Target, the S-adenosylmethionine decarboxylase proenzyme from Thermoproteota: MMMGVELAFPKVVGKQVYGSLYECDEDVLKDTKRLEQIIKEAADIGNMNILDIKSWKIGEGVSVVAIILESHITIHTWPEYRFATVDVYSCGPHTSPLNAFRYIVEKLGAKRYTINEADRSSEF

Starting design, an 87-residue minibinder: SPFYNENGYPPHPGTYTDRRGRTLSLAFQDNDDGTSTISVLYDGEEYEFTFDASRYSHDDAFDMMEAAIEAFKNGEMDEFIEAVRNQ

Here is the predicted structure of the unmutated complex.
Amino acid sequence: MMMGVELAFPKVVGKQVYGSLYECDEDVLKDTKRLEQIIKEAADIGNMNILDIKSWKIGEGVSVVAIILESHITIHTWPEYRFATVDVYSCGPHTSPLNAFRYIVEKLGAKRYTINEADRSSEF
Amino acid sequence: SPFYNENGYPPHPGTYTDRRGRTLSLAFQDNDDGTSTISVLYDGEEYEFTFDASRYSHDDAFDMMEAAIEAFKNGEMDEFIEAVRNQ
């Protein structure tokens, strides 16, 4: 019998995927309703459950923040630079922040981007 | 370098980091000549892989970056880099 094996999951899971998106589709970056829909679809693809979405437009730039059961997803846009930032943070062990991030990159049409990941899980 | 700004700003906080403190950062660029480039910053070393975008789709490129993340987590980055170079 196997003994001393580490737990399958830490006590708190925390996976964060984030990046900067360049050369995006300017029309998408200005479109609050489309960005809200993209974030909803990204959550579904990442197996995440949206609890609430708030968005705000300043000039042509849009900020969308989704509160998910597992944590949050954010998109912030600067259409004048064809630039966006994306953050997908999940505490759900069955979720895929990377798949959600991938979808957002695709729908924003970014021709250049970075991918970063932080593991913020804890055993305490 | 896609990982540093024009003034040499260091890598963004929260790049992938393993238990030994080694790091991985990834970048993608769709070039204007029909090619695409994946850039890998691993443990301070930068690698570039350029491929024909008409034969290697963006989905293929993202799958490769996902494989890089898995190789990094599994301590197999040297094998991954060698495998990509031989494609």

The site combines an exposed strand with a neighbouring helix. The binder's second strand pairs with the target backbone at Lys111, Tyr113 and Ile115. Its first helix covers a hydrophobic patch formed by target Leu98, Tyr113 and Ile115, and makes salt bridges to target Arg102 and Glu117. All structures and outcomes here are computed, not measured.

## Variant 1: Q29E/F62Y

Q29E/F62Y ranks far lower than the starting design. Originally, binder Gln29 on the second strand hydrogen-bonds to target Arg112, while Phe62 on the first helix nestles among target Leu98, Arg102, Tyr113 and Ile115. The variant cannot be placed reliably. An added hydroxyl may suit that largely nonpolar pocket poorly, though either change could be responsible.

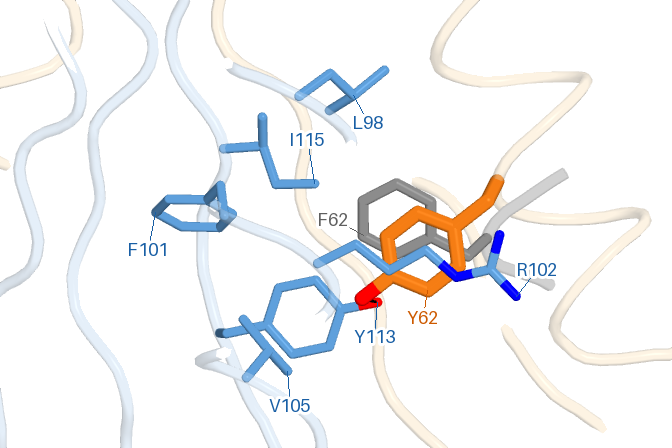
F62Y, with the old side chain gray, the new one orange, and target residues including Leu98, Arg102 and Tyr113 blue. Here and below, any dashes link polar atoms that lie close in one sampled model; the text counts only contacts that most of the models share.

## Variant 2: P2Y/F62L

With P2Y/F62L, predicted affinity decreases sharply, and no dependable complex emerges. Binder Pro2, in a loop, only grazes target Thr114, so suspicion falls on position 62. Leucine is hydrophobic but lacks the broad ring that may be needed to fill the pocket.

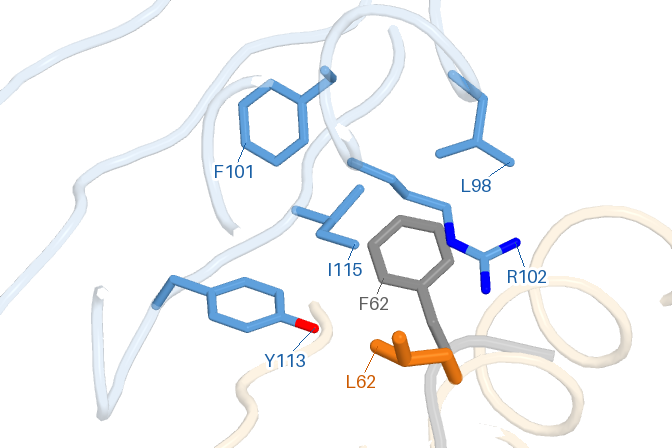
F62L among target Leu98, Phe101, Arg102, Tyr113 and Ile115.

## Variant 3: Q29N/M65F

Q29N/M65F comes out far behind in the prediction, with its placement uncertain. Asparagine may be too short for Gln29's hydrogen bond to target Arg112. On the binder helix, flexible Met65 rests against target Tyr113 and Ile115, where a rigid ring might not fit.

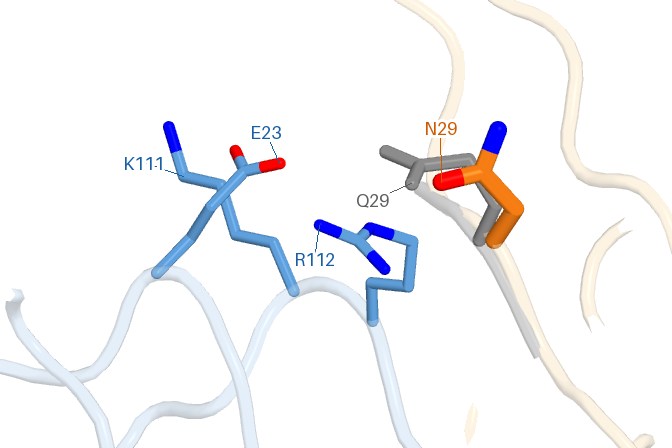
Q29N near target Glu23, Lys111 and Arg112.

## Variant 4: Y16R/A27W

The Y16R/A27W variant ranks lower. On the first strand, arginine still touches target Glu117 but loses Tyr16's backbone bond to it and the contact with target Asn116. On the second, tryptophan reaches target Tyr22, Arg112 and Thr114, where Ala27 made little contact. The binder shifts, however, and its Gln29 and His58 lose hydrogen bonds to target Arg112 and Tyr113. The added surface seems not to repay that disruption.

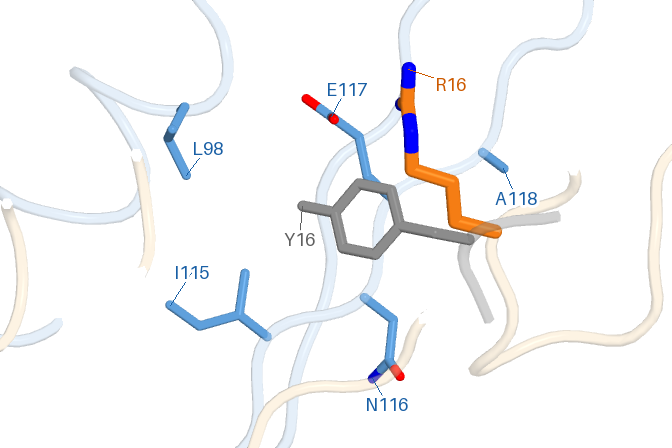
Y16R beside target Ile115, Asn116 and Glu117.

## Variant 5: F62E/I69E

Predicted affinity decreases greatly for F62E/I69E, and no clear binding mode remains. Both original helix residues contact target Leu98. Carboxylates here would probably have to shed water against a nonpolar surface that offers little in return.

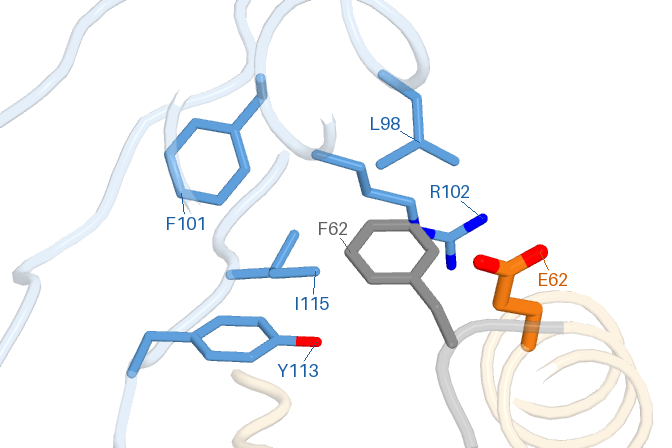
F62E with target Leu98, Phe101, Arg102 and Ile115.

## Variant 6: L26V/M65I

L26V/M65I comes out behind in the prediction. Valine keeps Leu26's strand pairing with target Ile115, and isoleucine meets target Tyr113 and Ile115 as Met65 did. Binder His58, however, loses its hold on target Tyr113. Both new side chains branch close to the backbone, which may subtly alter how the helix sits.

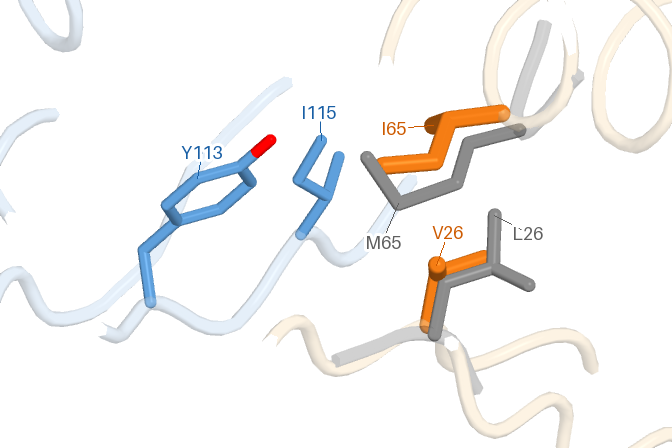
L26V/M65I beside target Tyr113 and Ile115.

## Variant 7: P13M/L26F

Together, P13M/L26F rank lower, and the binder adopts a different orientation. Its loop residue 13, formerly bonded through the backbone to target Tyr18, now pairs with target Ile115. That was the partner of binder Leu26, whose replacement makes no lasting contact. The original strand pairing appears preferable.

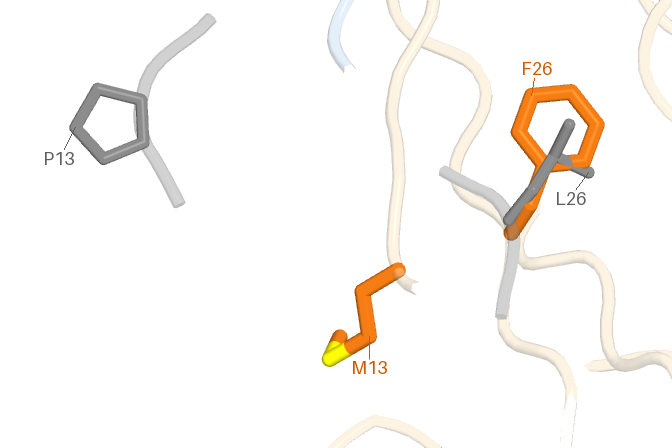
P13M/L26F, with the old binder superimposed on the new pose.

## Variant 8: L26F/I69Y

L26F/I69Y falls far behind in the prediction and finds no convincing position on the target. Binder Leu26 normally pairs with target Ile115, and binder Ile69 touches target Leu98. Aromatic rings at both positions may crowd this end of the interface.

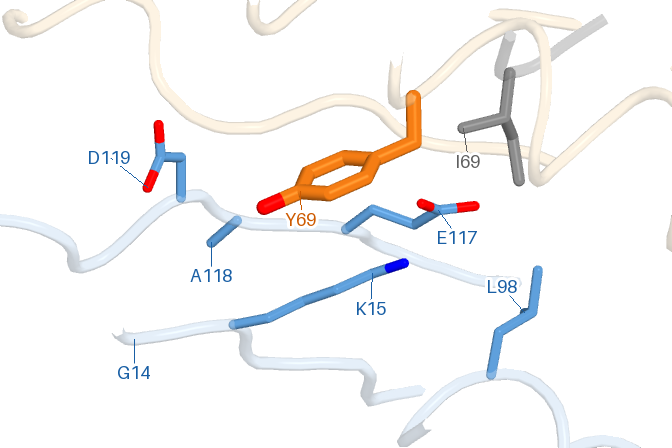
I69Y near target Lys15, Leu98 and Glu117.

## Variant 9: Y16M/F28Y

With Y16M/F28Y, predicted affinity increases. Methionine retains contact with target Asn116 and Glu117, though Tyr16's backbone bond disappears. On the second strand, Tyr28 pairs with and lies against target Tyr113, just as phenylalanine did.

Elsewhere, binder Leu26 settles against target Ile115, and binder His58 gains a hydrogen bond to target Glu106. Binder Asp59 loses a backbone bond to target Arg102, and binder Ile69 leaves target Leu98. The benefit may lie in this resettling, and cannot be assigned to either change alone. Both are carried forward as the working design.

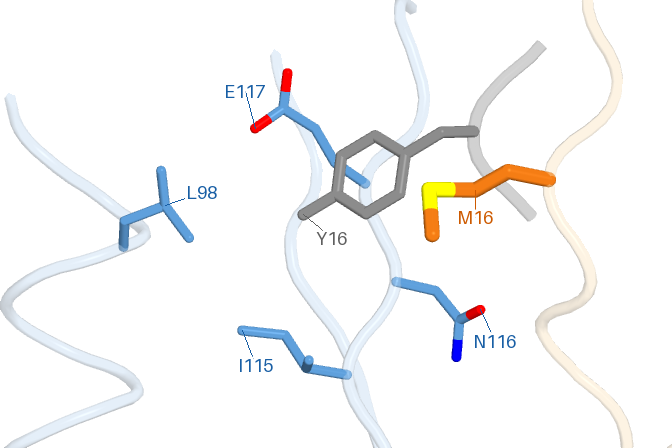
Y16M beside target Ile115, Asn116 and Glu117.

## Variant 10: P11I/Q29A

P11I/Q29A comes out ahead of the working design in the prediction. Loop residue Pro11 had no regular partner, whereas isoleucine reaches target Tyr22, plausibly burying more nonpolar surface. Alanine gives up Gln29's hydrogen bond but still touches target Arg112, so that bond appears dispensable. Binder Glu6 also moves against target Glu23, despite their like charges. Both changes join the working design.

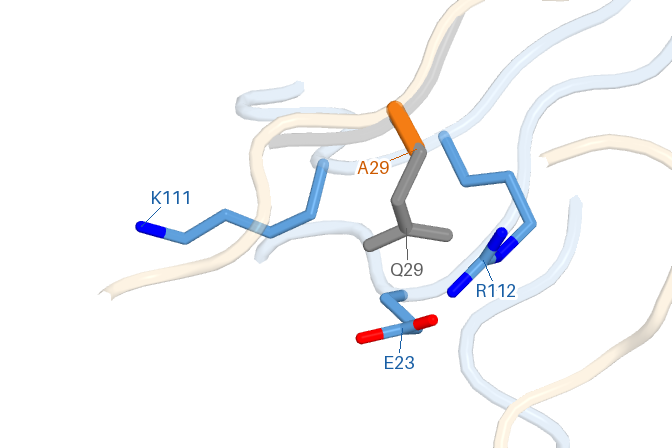
Q29A near target Glu23, Lys111 and Arg112.

## Variant 11: Y28N/H58E

Y28N/H58E ranks far lower than the working design. Asparagine preserves Tyr28's backbone pairing and contact with target Tyr113, with a smaller side chain. Glutamate loses His58's hydrogen bonds to target Glu106 and Tyr113, perhaps through repulsion between the carboxylates. Binder Leu26 also loses its backbone bond to target Ile115.

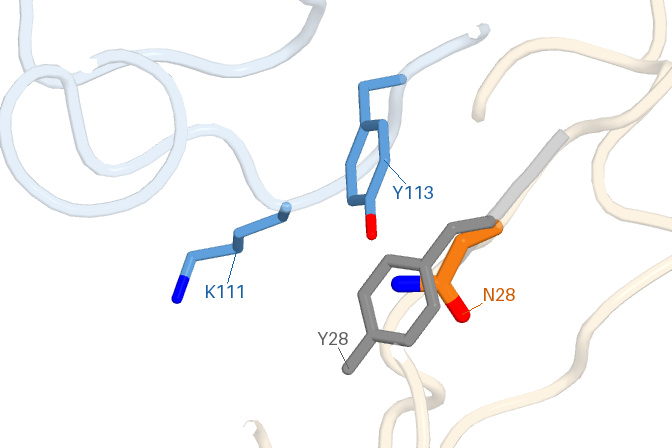
Y28N beside target Lys111 and Tyr113.

## Variant 12: D59W/F62E

For D59W/F62E, predicted affinity decreases steeply, and the bound arrangement is unresolved. Tryptophan cannot reproduce the salt bridge from helix residue Asp59 to target Arg102. Glutamate replaces the Phe62 ring with a charge, a likely mismatch for target Leu98, Phe101 and Ile115.

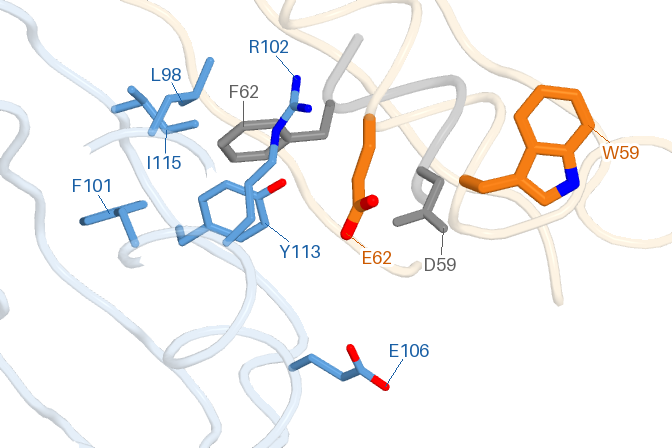
D59W/F62E with target Leu98, Phe101, Arg102 and Glu106.

## Variant 13: H58K/E66V

H58K/E66V ranks about level with the working design and is not adopted. Lysine loses His58's bonds to target Glu106 and Tyr113. Further along the helix, valine keeps Glu66's contact with target Leu98 but not its salt bridge to target Arg102. Binder Pro13 and Met65 gain contacts with target Thr114 and Ile115, but it is unclear why the losses cost so little.

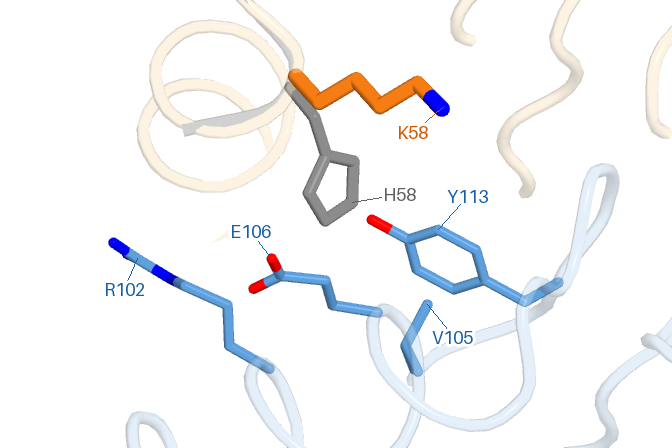
H58K near target Val105, Glu106 and Tyr113.

## Variant 14: R19M/L26I

R19M/L26I leaves predicted affinity essentially unchanged, and the working design stands. Loop position 19 makes no sustained contact with either side chain. Isoleucine preserves both Leu26's backbone bond and its nonpolar contact with target Ile115, suggesting that an aliphatic residue of equal size serves as well.

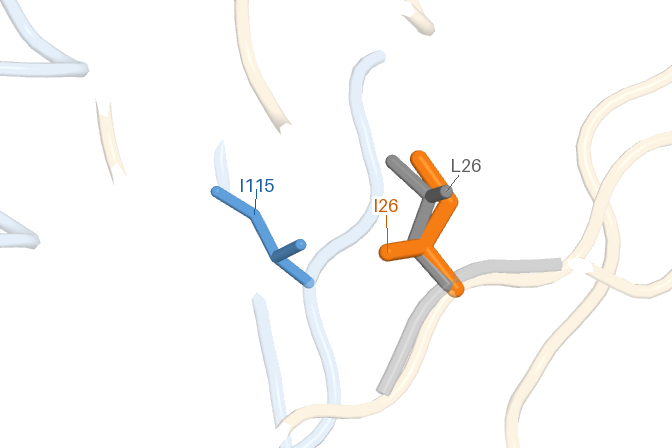
L26I beside target Ile115.

## Variant 15: H58E/I69K

H58E/I69K comes out far behind in the prediction. Glutamate merely brushes target Val105 and Tyr113, without histidine's hydrogen bonds. Lysine touches target Glu117 as Ile69 did, gaining no salt bridge. Since the H58K variant lost the same hydrogen bonds without evident penalty, negative charge near target Glu106 is a plausible cause, though position 69 may contribute.

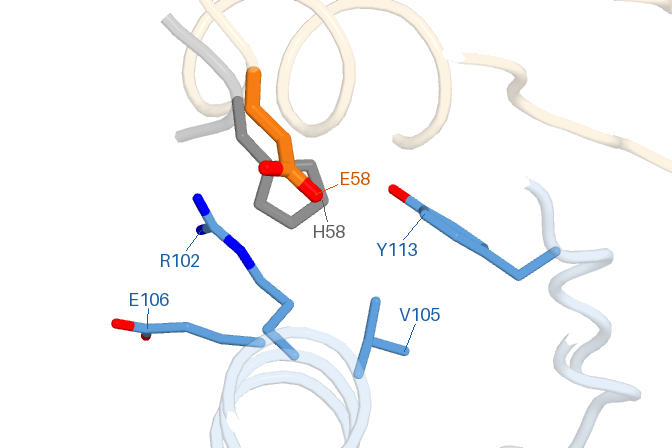
H58E near target Val105, Glu106 and Tyr113.

## Variant 16: L26R/F62L

The L26R/F62L variant ranks far lower and yields no trustworthy complex. Binder Leu26 and Phe62 both lean on target Ile115, one from the strand and one from the helix. Adding a charge while removing the ring probably disrupts this hydrophobic cluster.

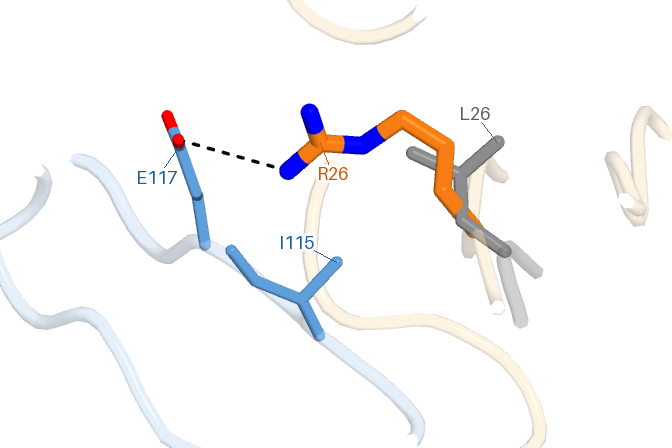
L26R beside target Ile115 and Glu117.

## Variant 17: Y4Q/D32E

Y4Q/D32E comes out roughly even in the prediction and is not kept. Both positions lie in binder loops. Residue 4 bonds to target Arg112 through the backbone, an interaction that survives the change. Glutamate at 32 escapes aspartate's closeness to the like-charged target Glu23, with no apparent net benefit.

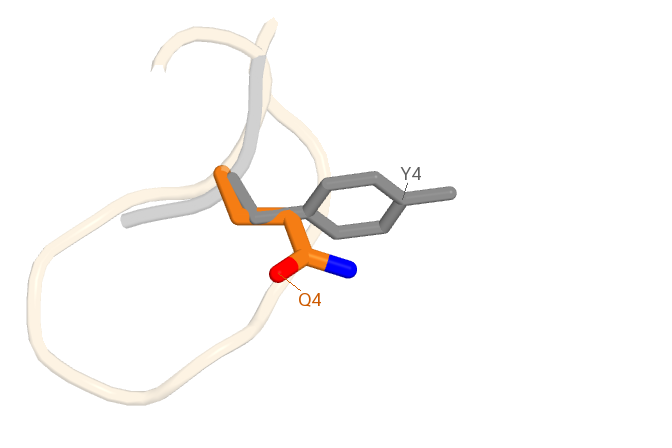
The Y4Q change in the binder.

## Variant 18: P13Y/F62Q

Predicted affinity decreases sharply with P13Y/F62Q. Binder Pro13 only skimmed target Thr114, and tyrosine finds no stable partner. Glutamine keeps Phe62's contact with target Arg102 but loses target Leu98, Phe101 and Ile115. Even an uncharged polar residue seems a poor substitute for the ring.

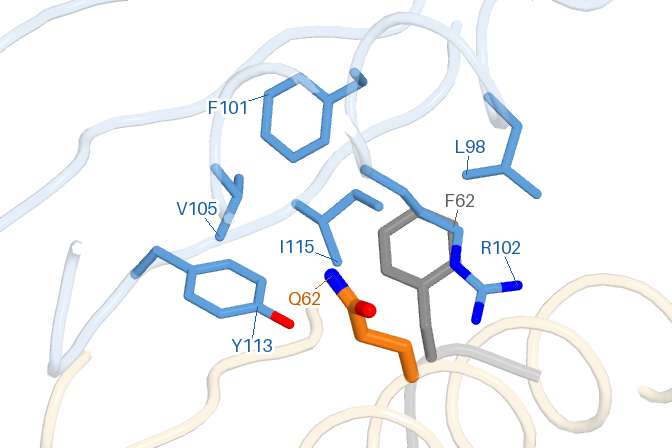
F62Q among target Leu98, Phe101, Arg102 and Ile115.

## Variant 19: Y28W/D63Q

Y28W/D63Q ranks far lower. Tryptophan retains Tyr28's interactions with target Tyr113, while glutamine loses the salt bridge from helix residue Asp63 to target Arg102. Binder His58 also loses its bonds to target Glu106 and Tyr113. Crowding by the larger ring, the missing charge, or both could be responsible.

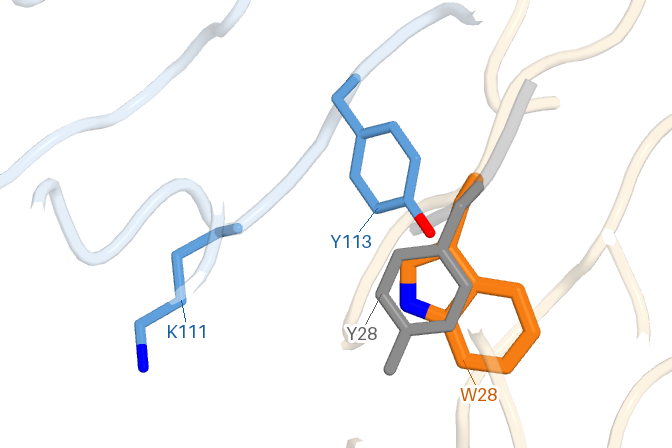
Y28W beside target Lys111 and Tyr113.

## What the target wants

The best design is variant 10, which carries P11I/Y16M/F28Y/Q29A. It ranks far higher than the start, and its interface is predicted with confidence.

Final design: SPFYNENGYPIHPGTMTDRRGRTLSLAYADNDDGTSTISVLYDGEEYEFTFDASRYSHDDAFDMMEAAIEAFKNGEMDEFIEAVRNQ

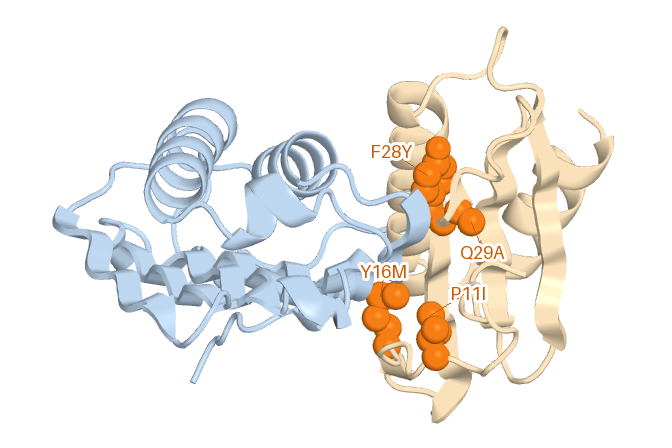
The final complex, with the target pale blue, the binder pale orange and the changed side chains as orange spheres.

The predictions favor a binder strand whose residues 26, 28 and 30 pair with target Ile115, Tyr113 and Lys111. Leucine or isoleucine suits position 26, tyrosine or phenylalanine suits 28, and alanine suffices at 29. Binder Ile11 against target Tyr22, and binder Met16 against target Asn116 and Glu117, extend the favored interface.

On the binder helix, the predictions favor Phe62 in the pocket formed by target Leu98, Phe101, Arg102 and Ile115, as every variant replacing it ranks far lower. They also favor keeping Met65 against target Tyr113 and acidic residues, such as Asp63, around target Arg102. Histidine at 58 complements target Glu106, and lysine appears tolerated.

The changes to avoid are polar or smaller residues at 62, glutamate at 58, charge at 26 or 69, and added aromatic bulk at 26, 28, 65 or 69. Because every variant combines two changes, these preferences remain inferences, firmest where different pairings agree.